User: What surface does this antibody Fv cover on its target, an outer membrane lipoprotein BamD-like domain-containing protein from Nitrospirota?

Target: MLSASQGWQFWNSMGDITSTSDPFKLLNLANEFDRAGVLTYAIELYIKILDQYPDTLEAVAARLAVFLIAKRYENEGNKETAISLVRKVTVIANENC

Starting design: VH: QVQLQESGPGLVKPSETLSLTCTVSGFTVGFYPLHWVRQAPGKGLEWLGVIGVTGTTNYNTPFTSRLTISVDTSKNQFSLKLSSVTAADTAVYYCAREKRNAFDHWGQGTLVTVSS VL: EIVLTQSPDFQSVTPKEKVTITCRASQSVKNYLHWYQQKPDQSPKLLIKHASTLESGIPSRFSGSGSGTDFTLTINSLEAEDAATYYCQQTKSSLLTFGQGTKLEIK

Predicted starting complex, target first:
Amino acid sequence: MLSASQGWQFWNSMGDITSTSDPFKLLNLANEFDRAGVLTYAIELYIKILDQYPDTLEAVAARLAVFLIAKRYENEGNKETAISLVRKVTVIANENC
Amino acid sequence: QVQLQESGPGLVKPSETLSLTCTVSGFTVGFYPLHWVRQAPGKGLEWLGVIGVTGTTNYNTPFTSRLTISVDTSKNQFSLKLSSVTAADTAVYYCAREKRNAFDHWGQGTLVTVSS
Amino acid sequence: EIVLTQSPDFQSVTPKEKVTITCRASQSVKNYLHWYQQKPDQSPKLLIKHASTLESGIPSRFSGSGSGTDFTLTINSLEAEDAATYYCQQTKSSLLTFGQGTKLEIK
């Protein structure tokens, strides 16, 4: 499990391992950050999948994952973060039509 | 319409910090990854770094200790600070928006000269 | 670091002729290879994304091909306004890189 600081440093230092080119690898990495509680990195990668690979099973999984994260923010009383996240997903979906 | 525009001092002294701002319109900072790219006179394009949709950053290897990219959502701007500059940092600096993995819109560029 | 090597560095070309510019990656970038045009004193402009997808508003005389390590930008009937420097860019790696550029001039 990566800590928040270790996760970003790992991302920056591990070029090919942290490659953004394969939606399956991106999804697996995003899920690792999500499980570690590094939600900013997880969300970053999920949204990248939605923008770059909109017609894939990974995009379906990523969209669900982001909505679940938004639900967690809402349950913690952070409604503005949850709304902002849903808006970002919505904007990306409209731009990819 | 989507526009990006760089601003900042055109002259910076060696060892000081280069500071630039990119003002965007036609979209919201934080909804797209935003990049800084530079081009030394007569040379090619060099990628400096990116700030992502959650405020996470990734910097090109030579700049990891000197570069800071940040966003100001209230002004719809993002910024670059490059510390400890030398003459080698003289370049035209561009901001650019990433969409679908490519840089679909660029600013016009601003020349920054590092000189005594 | 993924190094992109373009060929040629410079080419002087007659209008109406076909121009081919190549970009070779030091390791596979799959189709995460994009092409930009930069006219003198202007910012770069996106031409081709993902090796072969023409950006909206770009003339159909431009095309791109390739995958993996070898990529080609083709201008099928060169126009005078195509005099510019062309750059390839890879985004497969989180450390983005550009090719060194190819300058086209009109004879």

Expert: It covers a helical face that mixes charged and nonpolar side chains, along with neighboring loops. All structures and binding effects here are computed, not measured. Numbering runs sequentially along each chain and follows no antibody scheme.

User: The first trial changes heavy phenylalanine 31 to glutamate in CDR-H1. The ring rests against target Arg87, Lys88 and Val91. In which direction does this push binding?

Expert: Sharply downward, in the prediction. No reliable pose emerges. Despite the basic residues nearby, a charge probably suits the nonpolar Val91 poorly. The start remains the running best.

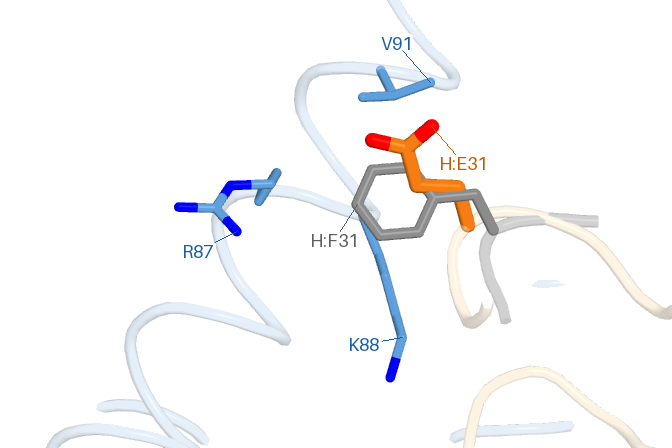
Heavy phenylalanine 31 to glutamate, with the old side chain gray, the new one orange, and target Arg87, Lys88 and Val91 blue. The close-ups each come from a single predicted structure, whose polar contacts are dashed; the discussion ignores those that don't recur across predictions.

User: Heavy Gly30 grazes target Lys88, while heavy Arg100 in CDR-H3 hydrogen-bonds to target Asp51 and lies against it and Pro54. Would changing glycine 30 to leucine and arginine 100 to alanine disrupt binding?

Expert: Yes, predicted binding is severely disrupted, and both edits are dropped. The complex is too uncertain to read. Leucine may crowd its loop, and alanine cannot replace arginine's reach, but the effects are inseparable here.

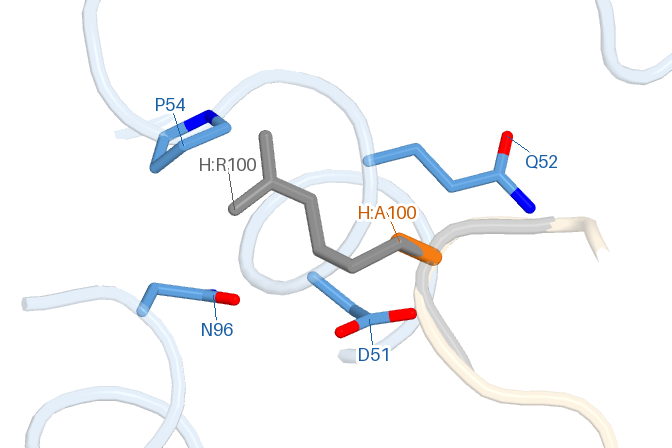
Heavy arginine 100 to alanine, overlaid on the earlier pose, near target Asp51, Gln52, Pro54 and Asn96.

User: Heavy Thr56 in CDR-H2 touches target Trp8 and Tyr41 and hydrogen-bonds to Glu44. Does threonine 56 to histidine make a weaker binder?

Expert: Yes, it is predicted to be weaker, so threonine stays. The new contacts are unresolved, though a flat ring may fit badly where a compact, branched side chain sits.

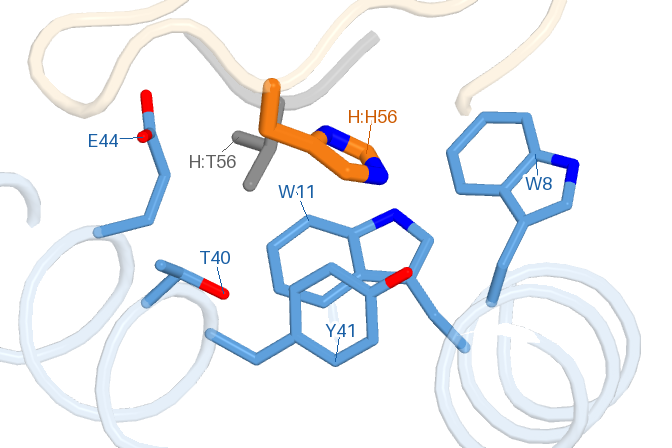
Heavy threonine 56 to histidine, near target Trp8, Tyr41 and Glu44.

User: At that same contact with target Trp8, Tyr41 and Glu44, which way does heavy threonine 56 to phenylalanine push binding?

Expert: Far downward, as modelled, and the edit is discarded. There is no dependable structure, but polar and nonpolar rings both lose, suggesting a problem of shape.

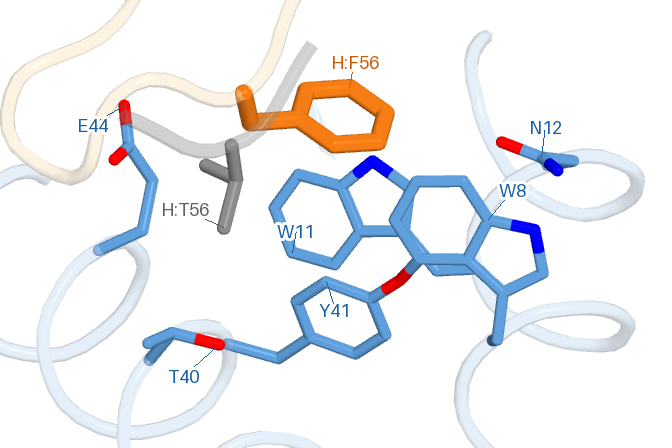
Heavy threonine 56 to phenylalanine, beside target Trp8, Trp11, Tyr41 and Glu44.

User: Heavy Gly55 only brushes target Glu44. Would glycine 55 to leucine disrupt binding?

Expert: Yes, computed binding falls, so glycine stays. Leucine's placement is uncertain. Glycine permits backbone angles that strain other residues, which this turn of CDR-H2 may need.

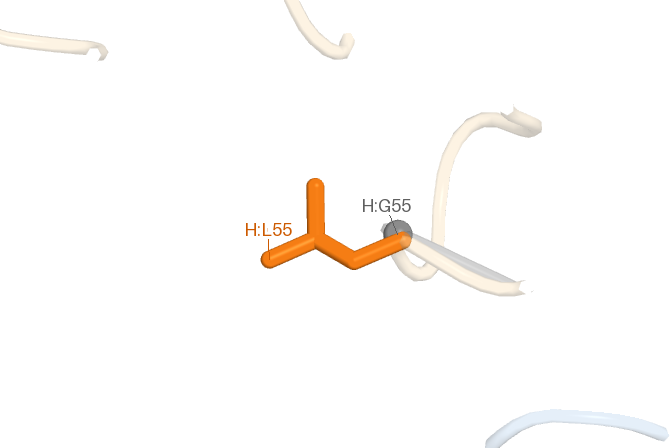
Heavy glycine 55 to leucine, with no target residue close enough to draw.

User: Heavy Thr54 nestles against target Thr40 and Ile43, hydrogen-bonding to Glu44 and the Thr40 backbone. Does threonine 54 to asparagine weaken the binder?

Expert: Yes, it is expected to be much weaker and is set aside. No clear binding geometry results. Asparagine is also polar, but probably cannot reproduce threonine's closely spaced hydroxyl and methyl groups.

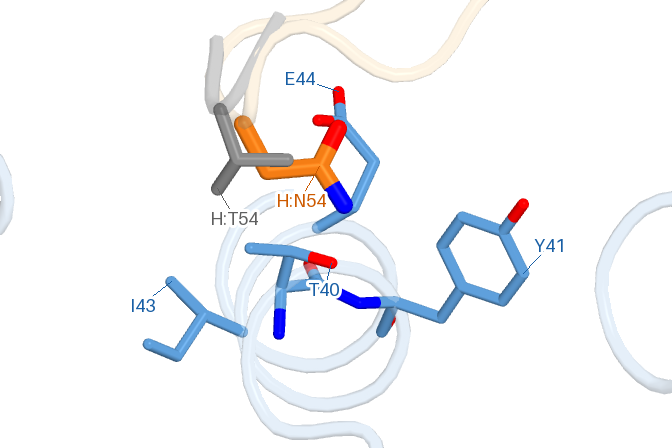
Heavy threonine 54 to asparagine, overlaid on the earlier pose, near target Thr40, Ile43 and Glu44.

User: Heavy Thr56 meets target Trp8, Tyr41 and Glu44, and heavy Asn101 leans on target Gln52. Where does binding go with threonine 56 to tyrosine plus asparagine 101 to glutamine?

Expert: Downward, by prediction, and neither is kept. The contacts cannot be trusted. The loss fits the other rings at heavy position 56, although the longer glutamine could contribute.

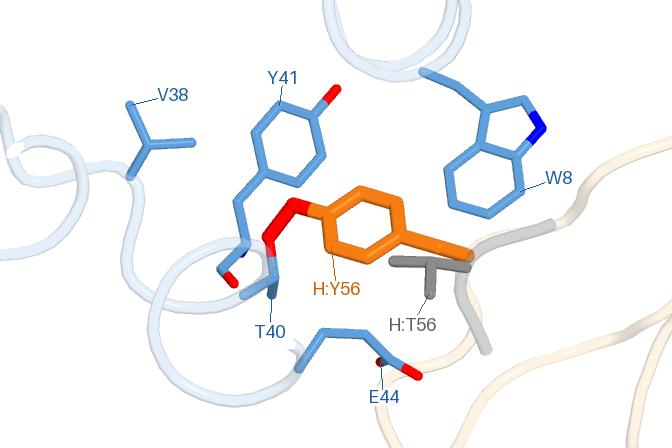
Heavy threonine 56 to tyrosine, near target Trp8, Thr40, Tyr41 and Glu44.

User: Heavy Gly52 in CDR-H2 just reaches target Glu44. Would glycine 52 to asparagine disrupt binding?

Expert: Yes, modelled binding suffers greatly, so glycine is retained. Without a credible pose, I can only infer that a side chain crowds the place where this loop holds Glu44.

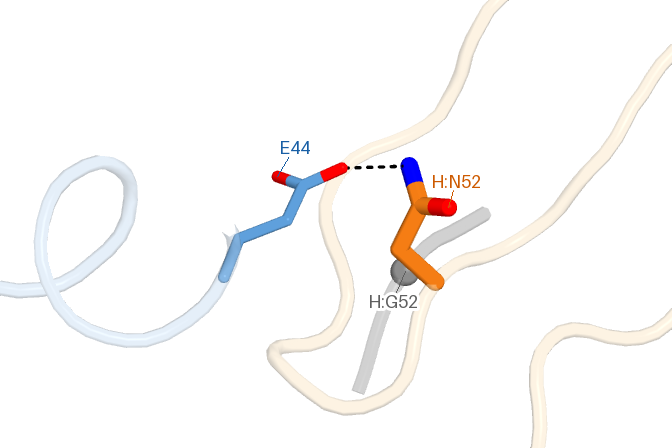
Heavy glycine 52 to asparagine, beside target Glu44.

User: Heavy Asn101 contacts target Gln52, and light Lys30 in CDR-L1 skims target Ser21. Do asparagine 101 to aspartate and lysine 30 to serine together make a weaker binder?

Expert: Yes, weaker in the prediction, leaving the start as the running best. The arrangement is unresolved. Both edits make the binder more negative, which may be unwelcome near target acids such as Asp22 and Asp51.

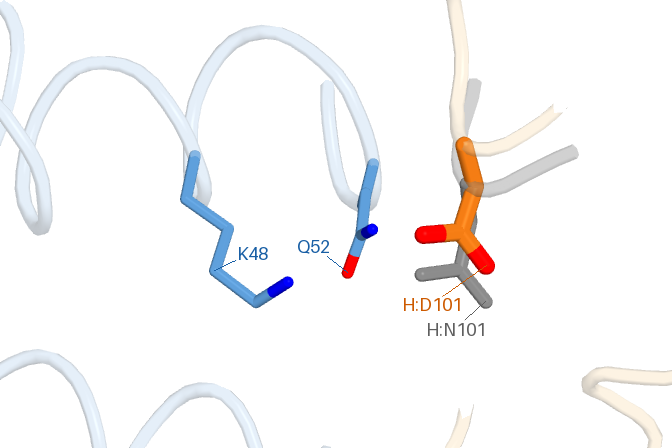
Heavy asparagine 101 to aspartate, near target Lys48 and Gln52.

User: Heavy Lys99 in CDR-H3 forms a salt bridge with target Glu95, and heavy Thr56 still meets target Trp8, Tyr41 and Glu44. In which direction do threonine 56 to isoleucine and lysine 99 to arginine push binding?

Expert: Strongly upward, as computed, making this the running best. Heavy Ile56 presses against target Tyr41 and Glu44. Heavy Arg99 keeps the salt bridge and adds a hydrogen bond to the Glu95 backbone, while heavy Arg100 loses its packing against target Asp51 and Pro54. Isoleucine preserves threonine's branching with more nonpolar surface, and arginine offers more hydrogen-bond donors. Either or both could explain the gain.

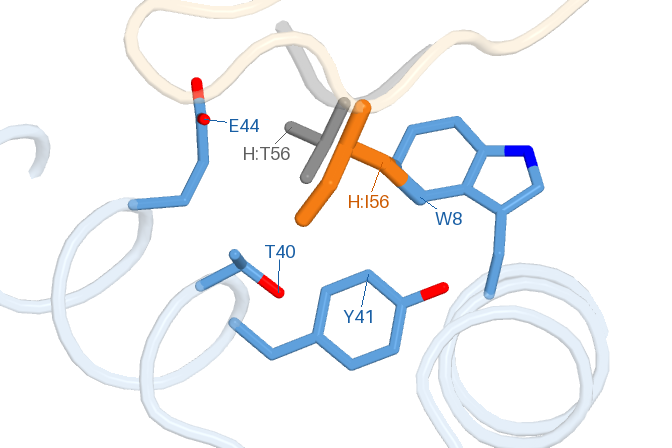
Heavy threonine 56 to isoleucine, near target Trp8, Thr40, Tyr41 and Glu44.

User: Heavy Thr54 now sits against target Thr40, Ile43 and Glu44 with its hydrogen bonds intact, while heavy Asn58 has no consistent partner. Would threonine 54 to arginine plus asparagine 58 to arginine disrupt binding?

Expert: Yes, predicted binding drops steeply, and neither edit carries forward. No trustworthy complex results. Losing the snug threonine is a plausible cause, given the asparagine result there, but heavy Arg58 may share responsibility.

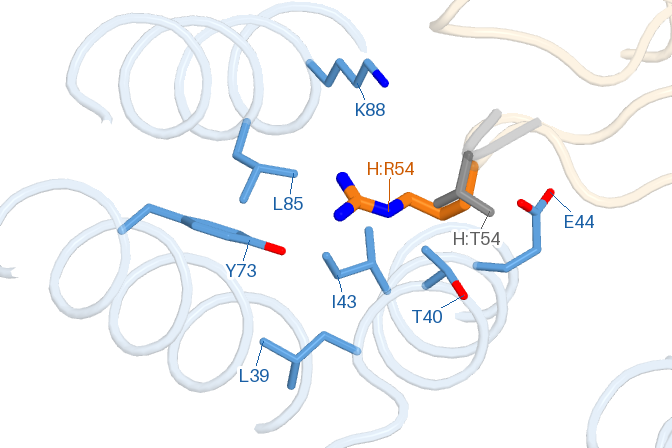
Heavy threonine 54 to arginine, overlaid on the earlier pose, near target Thr40, Ile43, Glu44 and Lys88.

User: Light Tyr32 touches target Thr20 and Ser21, hydrogen-bonding to Tyr53 and the Ser21 backbone. Heavy Gly52 grazes target Glu44. Does pairing light tyrosine 32 to phenylalanine with heavy glycine 52 to asparagine weaken the binder?

Expert: Yes, it is modelled as far weaker and is dropped. Its contacts are uncertain. Phenylalanine lacks the hydrogen-bonding hydroxyl, but the asparagine is damaging alone, so the hydroxyl's value remains unknown.

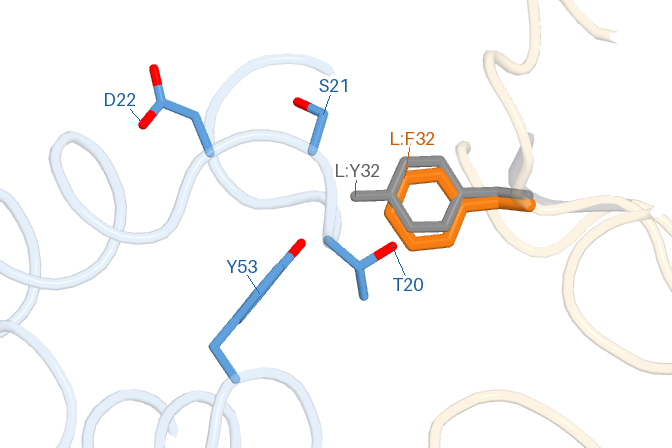
Light tyrosine 32 to phenylalanine, overlaid on the earlier pose, near target Thr20, Ser21, Asp22 and Tyr53.

User: Which way does heavy glycine 52 to alanine push binding, at that same faint contact with target Glu44?

Expert: Steeply downward, the prediction says, so glycine stays. The binder has no convincing placement. Even a methyl group seems too much, implying tight space or a backbone shape that needs glycine.

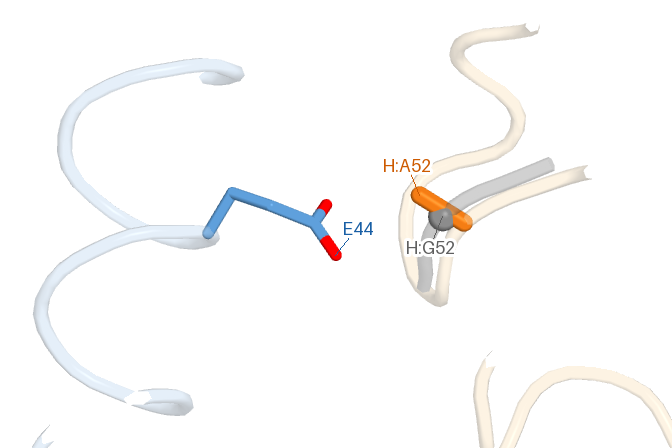
Heavy glycine 52 to alanine, beside target Glu44.

User: Heavy Val53 rests on target Glu44 and Ile47, its backbone hydrogen-bonding to Glu44 and Lys88. Heavy Arg99 holds target Glu95. Would valine 53 to phenylalanine plus arginine 99 to lysine disrupt binding?

Expert: No, predicted binding looks about the same, and the running best stands. Heavy Phe53 keeps valine's contacts and also reaches target Lys48, Asp51 and Ile92. Heavy Lys99, however, hardly meets Glu95, and heavy Glu98 comes near the like-charged target Asp51. A gain and a loss may cancel, or both edits may matter little.

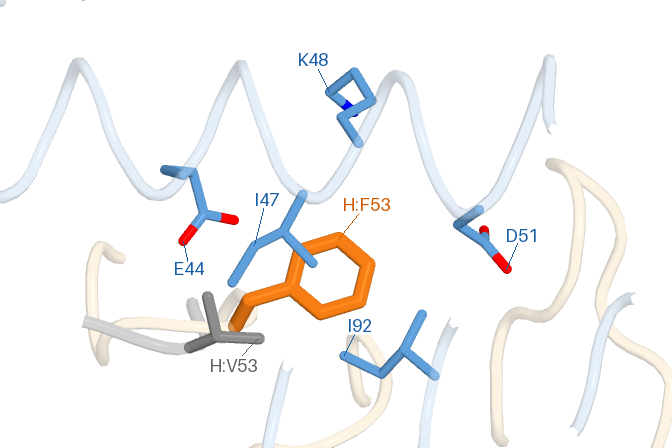
Heavy valine 53 to phenylalanine, near target Glu44, Ile47, Lys48, Asp51 and Ile92.

User: Heavy Phe31 still lies against target Arg87, Lys88 and Val91. Does phenylalanine 31 to valine make a weaker binder?

Expert: No, a stronger one by prediction, and it becomes the running best. Valine keeps only the Val91 contact, so the contacts alone do not explain the gain. Perhaps a small nonpolar group settles there more easily than a ring, without glutamate's cost of burying a charge.

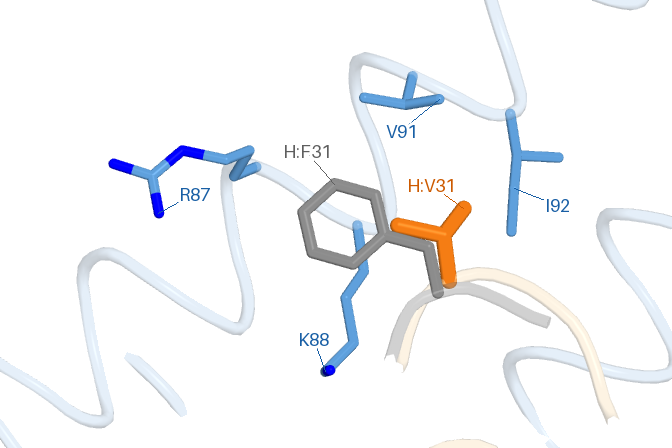
Heavy phenylalanine 31 to valine, near target Arg87, Lys88, Val91 and Ile92.

User: In this design, heavy Gly52 still brushes target Glu44. In which direction does glycine 52 to asparagine push binding here?

Expert: Far downward again, as computed, and it is rejected. The pose is once more unreliable. The edits elsewhere apparently do nothing to relax the need for glycine.

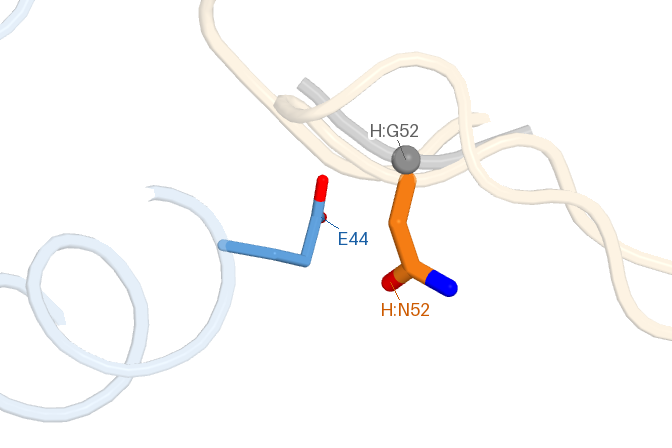
Heavy glycine 52 to asparagine, overlaid on the earlier pose, beside target Glu44.

User: Light Ser94 in CDR-L3 makes only glancing contact with target Thr18. Would serine 94 to lysine disrupt binding?

Expert: No, it enhances predicted binding and joins the running best. The lysine lies against target Gly15. Heavy Tyr32, Trp47 and Ile56 gain contacts with target Ile92, Thr18 and Ile17, respectively. Meanwhile, heavy Thr54 loses its hydrogen bond to target Thr40, and heavy Ile56 leaves target Glu44. The longer side chain may help seat the target's N-terminal stretch against both chains.

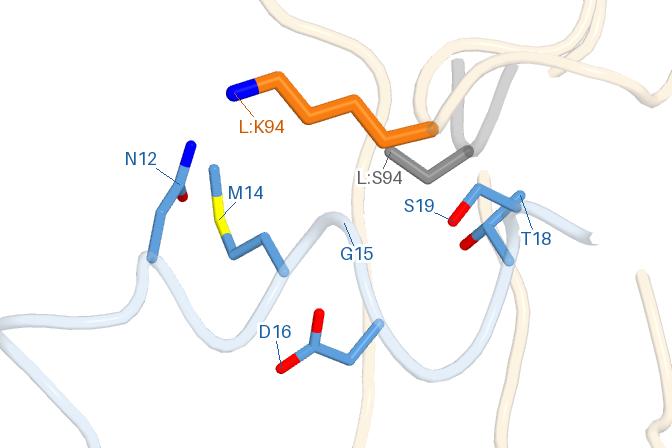
Light serine 94 to lysine, near target Asn12, Gly15, Asp16 and Thr18.

User: Heavy Arg100 now hydrogen-bonds to target Asn96 and the Asp51 backbone, and its own backbone also bonds to Asp51. Does arginine 100 to asparagine weaken the binder?

Expert: Yes, it is predicted to be much weaker, so arginine stays. Asparagine retains only the bond from its own backbone, and the binder shifts. The light chain gains contacts with target Asn12 and Ser19, while the heavy chain loses packing against target Ile17, Thr18 and Asp51. Arginine's reach probably anchors the orientation, which also fits the earlier loss involving alanine.

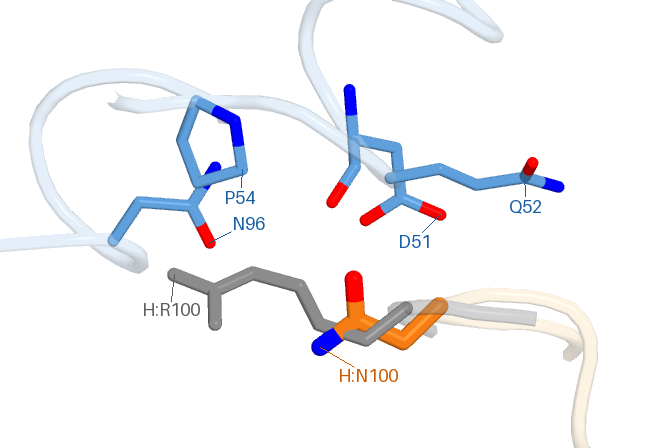
Heavy arginine 100 to asparagine, near target Asp51, Gln52, Pro54 and Asn96.

User: Which design ranks best overall?

Expert: The one carrying heavy Val31, Ile56 and Arg99 with light Lys94. It is predicted to bind far better than the start, and its interface is modelled with confidence.

Final design: VH: QVQLQESGPGLVKPSETLSLTCTVSGFTVGVYPLHWVRQAPGKGLEWLGVIGVTGITNYNTPFTSRLTISVDTSKNQFSLKLSSVTAADTAVYYCARERRNAFDHWGQGTLVTVSS VL: EIVLTQSPDFQSVTPKEKVTITCRASQSVKNYLHWYQQKPDQSPKLLIKHASTLESGIPSRFSGSGSGTDFTLTINSLEAEDAATYYCQQTKSKLLTFGQGTKLEIK

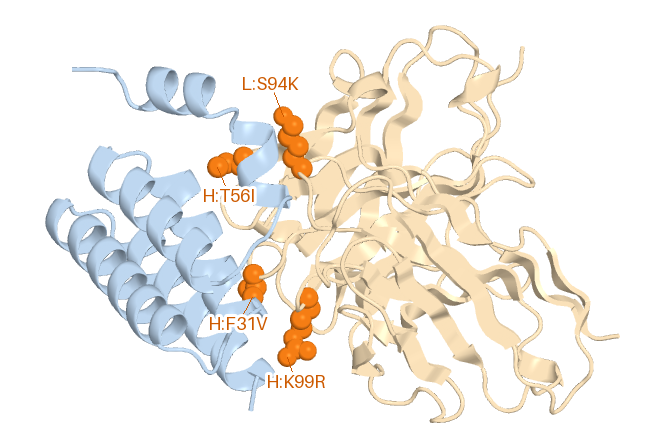
The final complex, with the target pale blue, the binder pale orange and side chains that differ from the start as orange spheres.

User: What does this target want from a binder?

Expert: The predictions favor a compact CDR-H2 around target Glu44: glycine at heavy 52 and 55, a nonpolar residue at heavy 53, and threonine at heavy 54. They favor branched, nonpolar heavy Ile56 beside target Tyr41 together with heavy Arg99 at target Glu95, a benefit seen only as a pair. Heavy Arg100 appears to supply the long hydrogen-bond donor that target Asp51 and Asn96 call for.

A small nonpolar residue at heavy 31 suits target Val91, and lysine at light 94 suits the stretch around target Gly15. Light Tyr32 hydrogen-bonds to the target's loops, though its contribution is never isolated.

The predictions disfavor glutamate at heavy 31, even a small side chain at heavy 52, longer residues at heavy 54 and 55, rings at heavy 56, and shorter residues at heavy 100.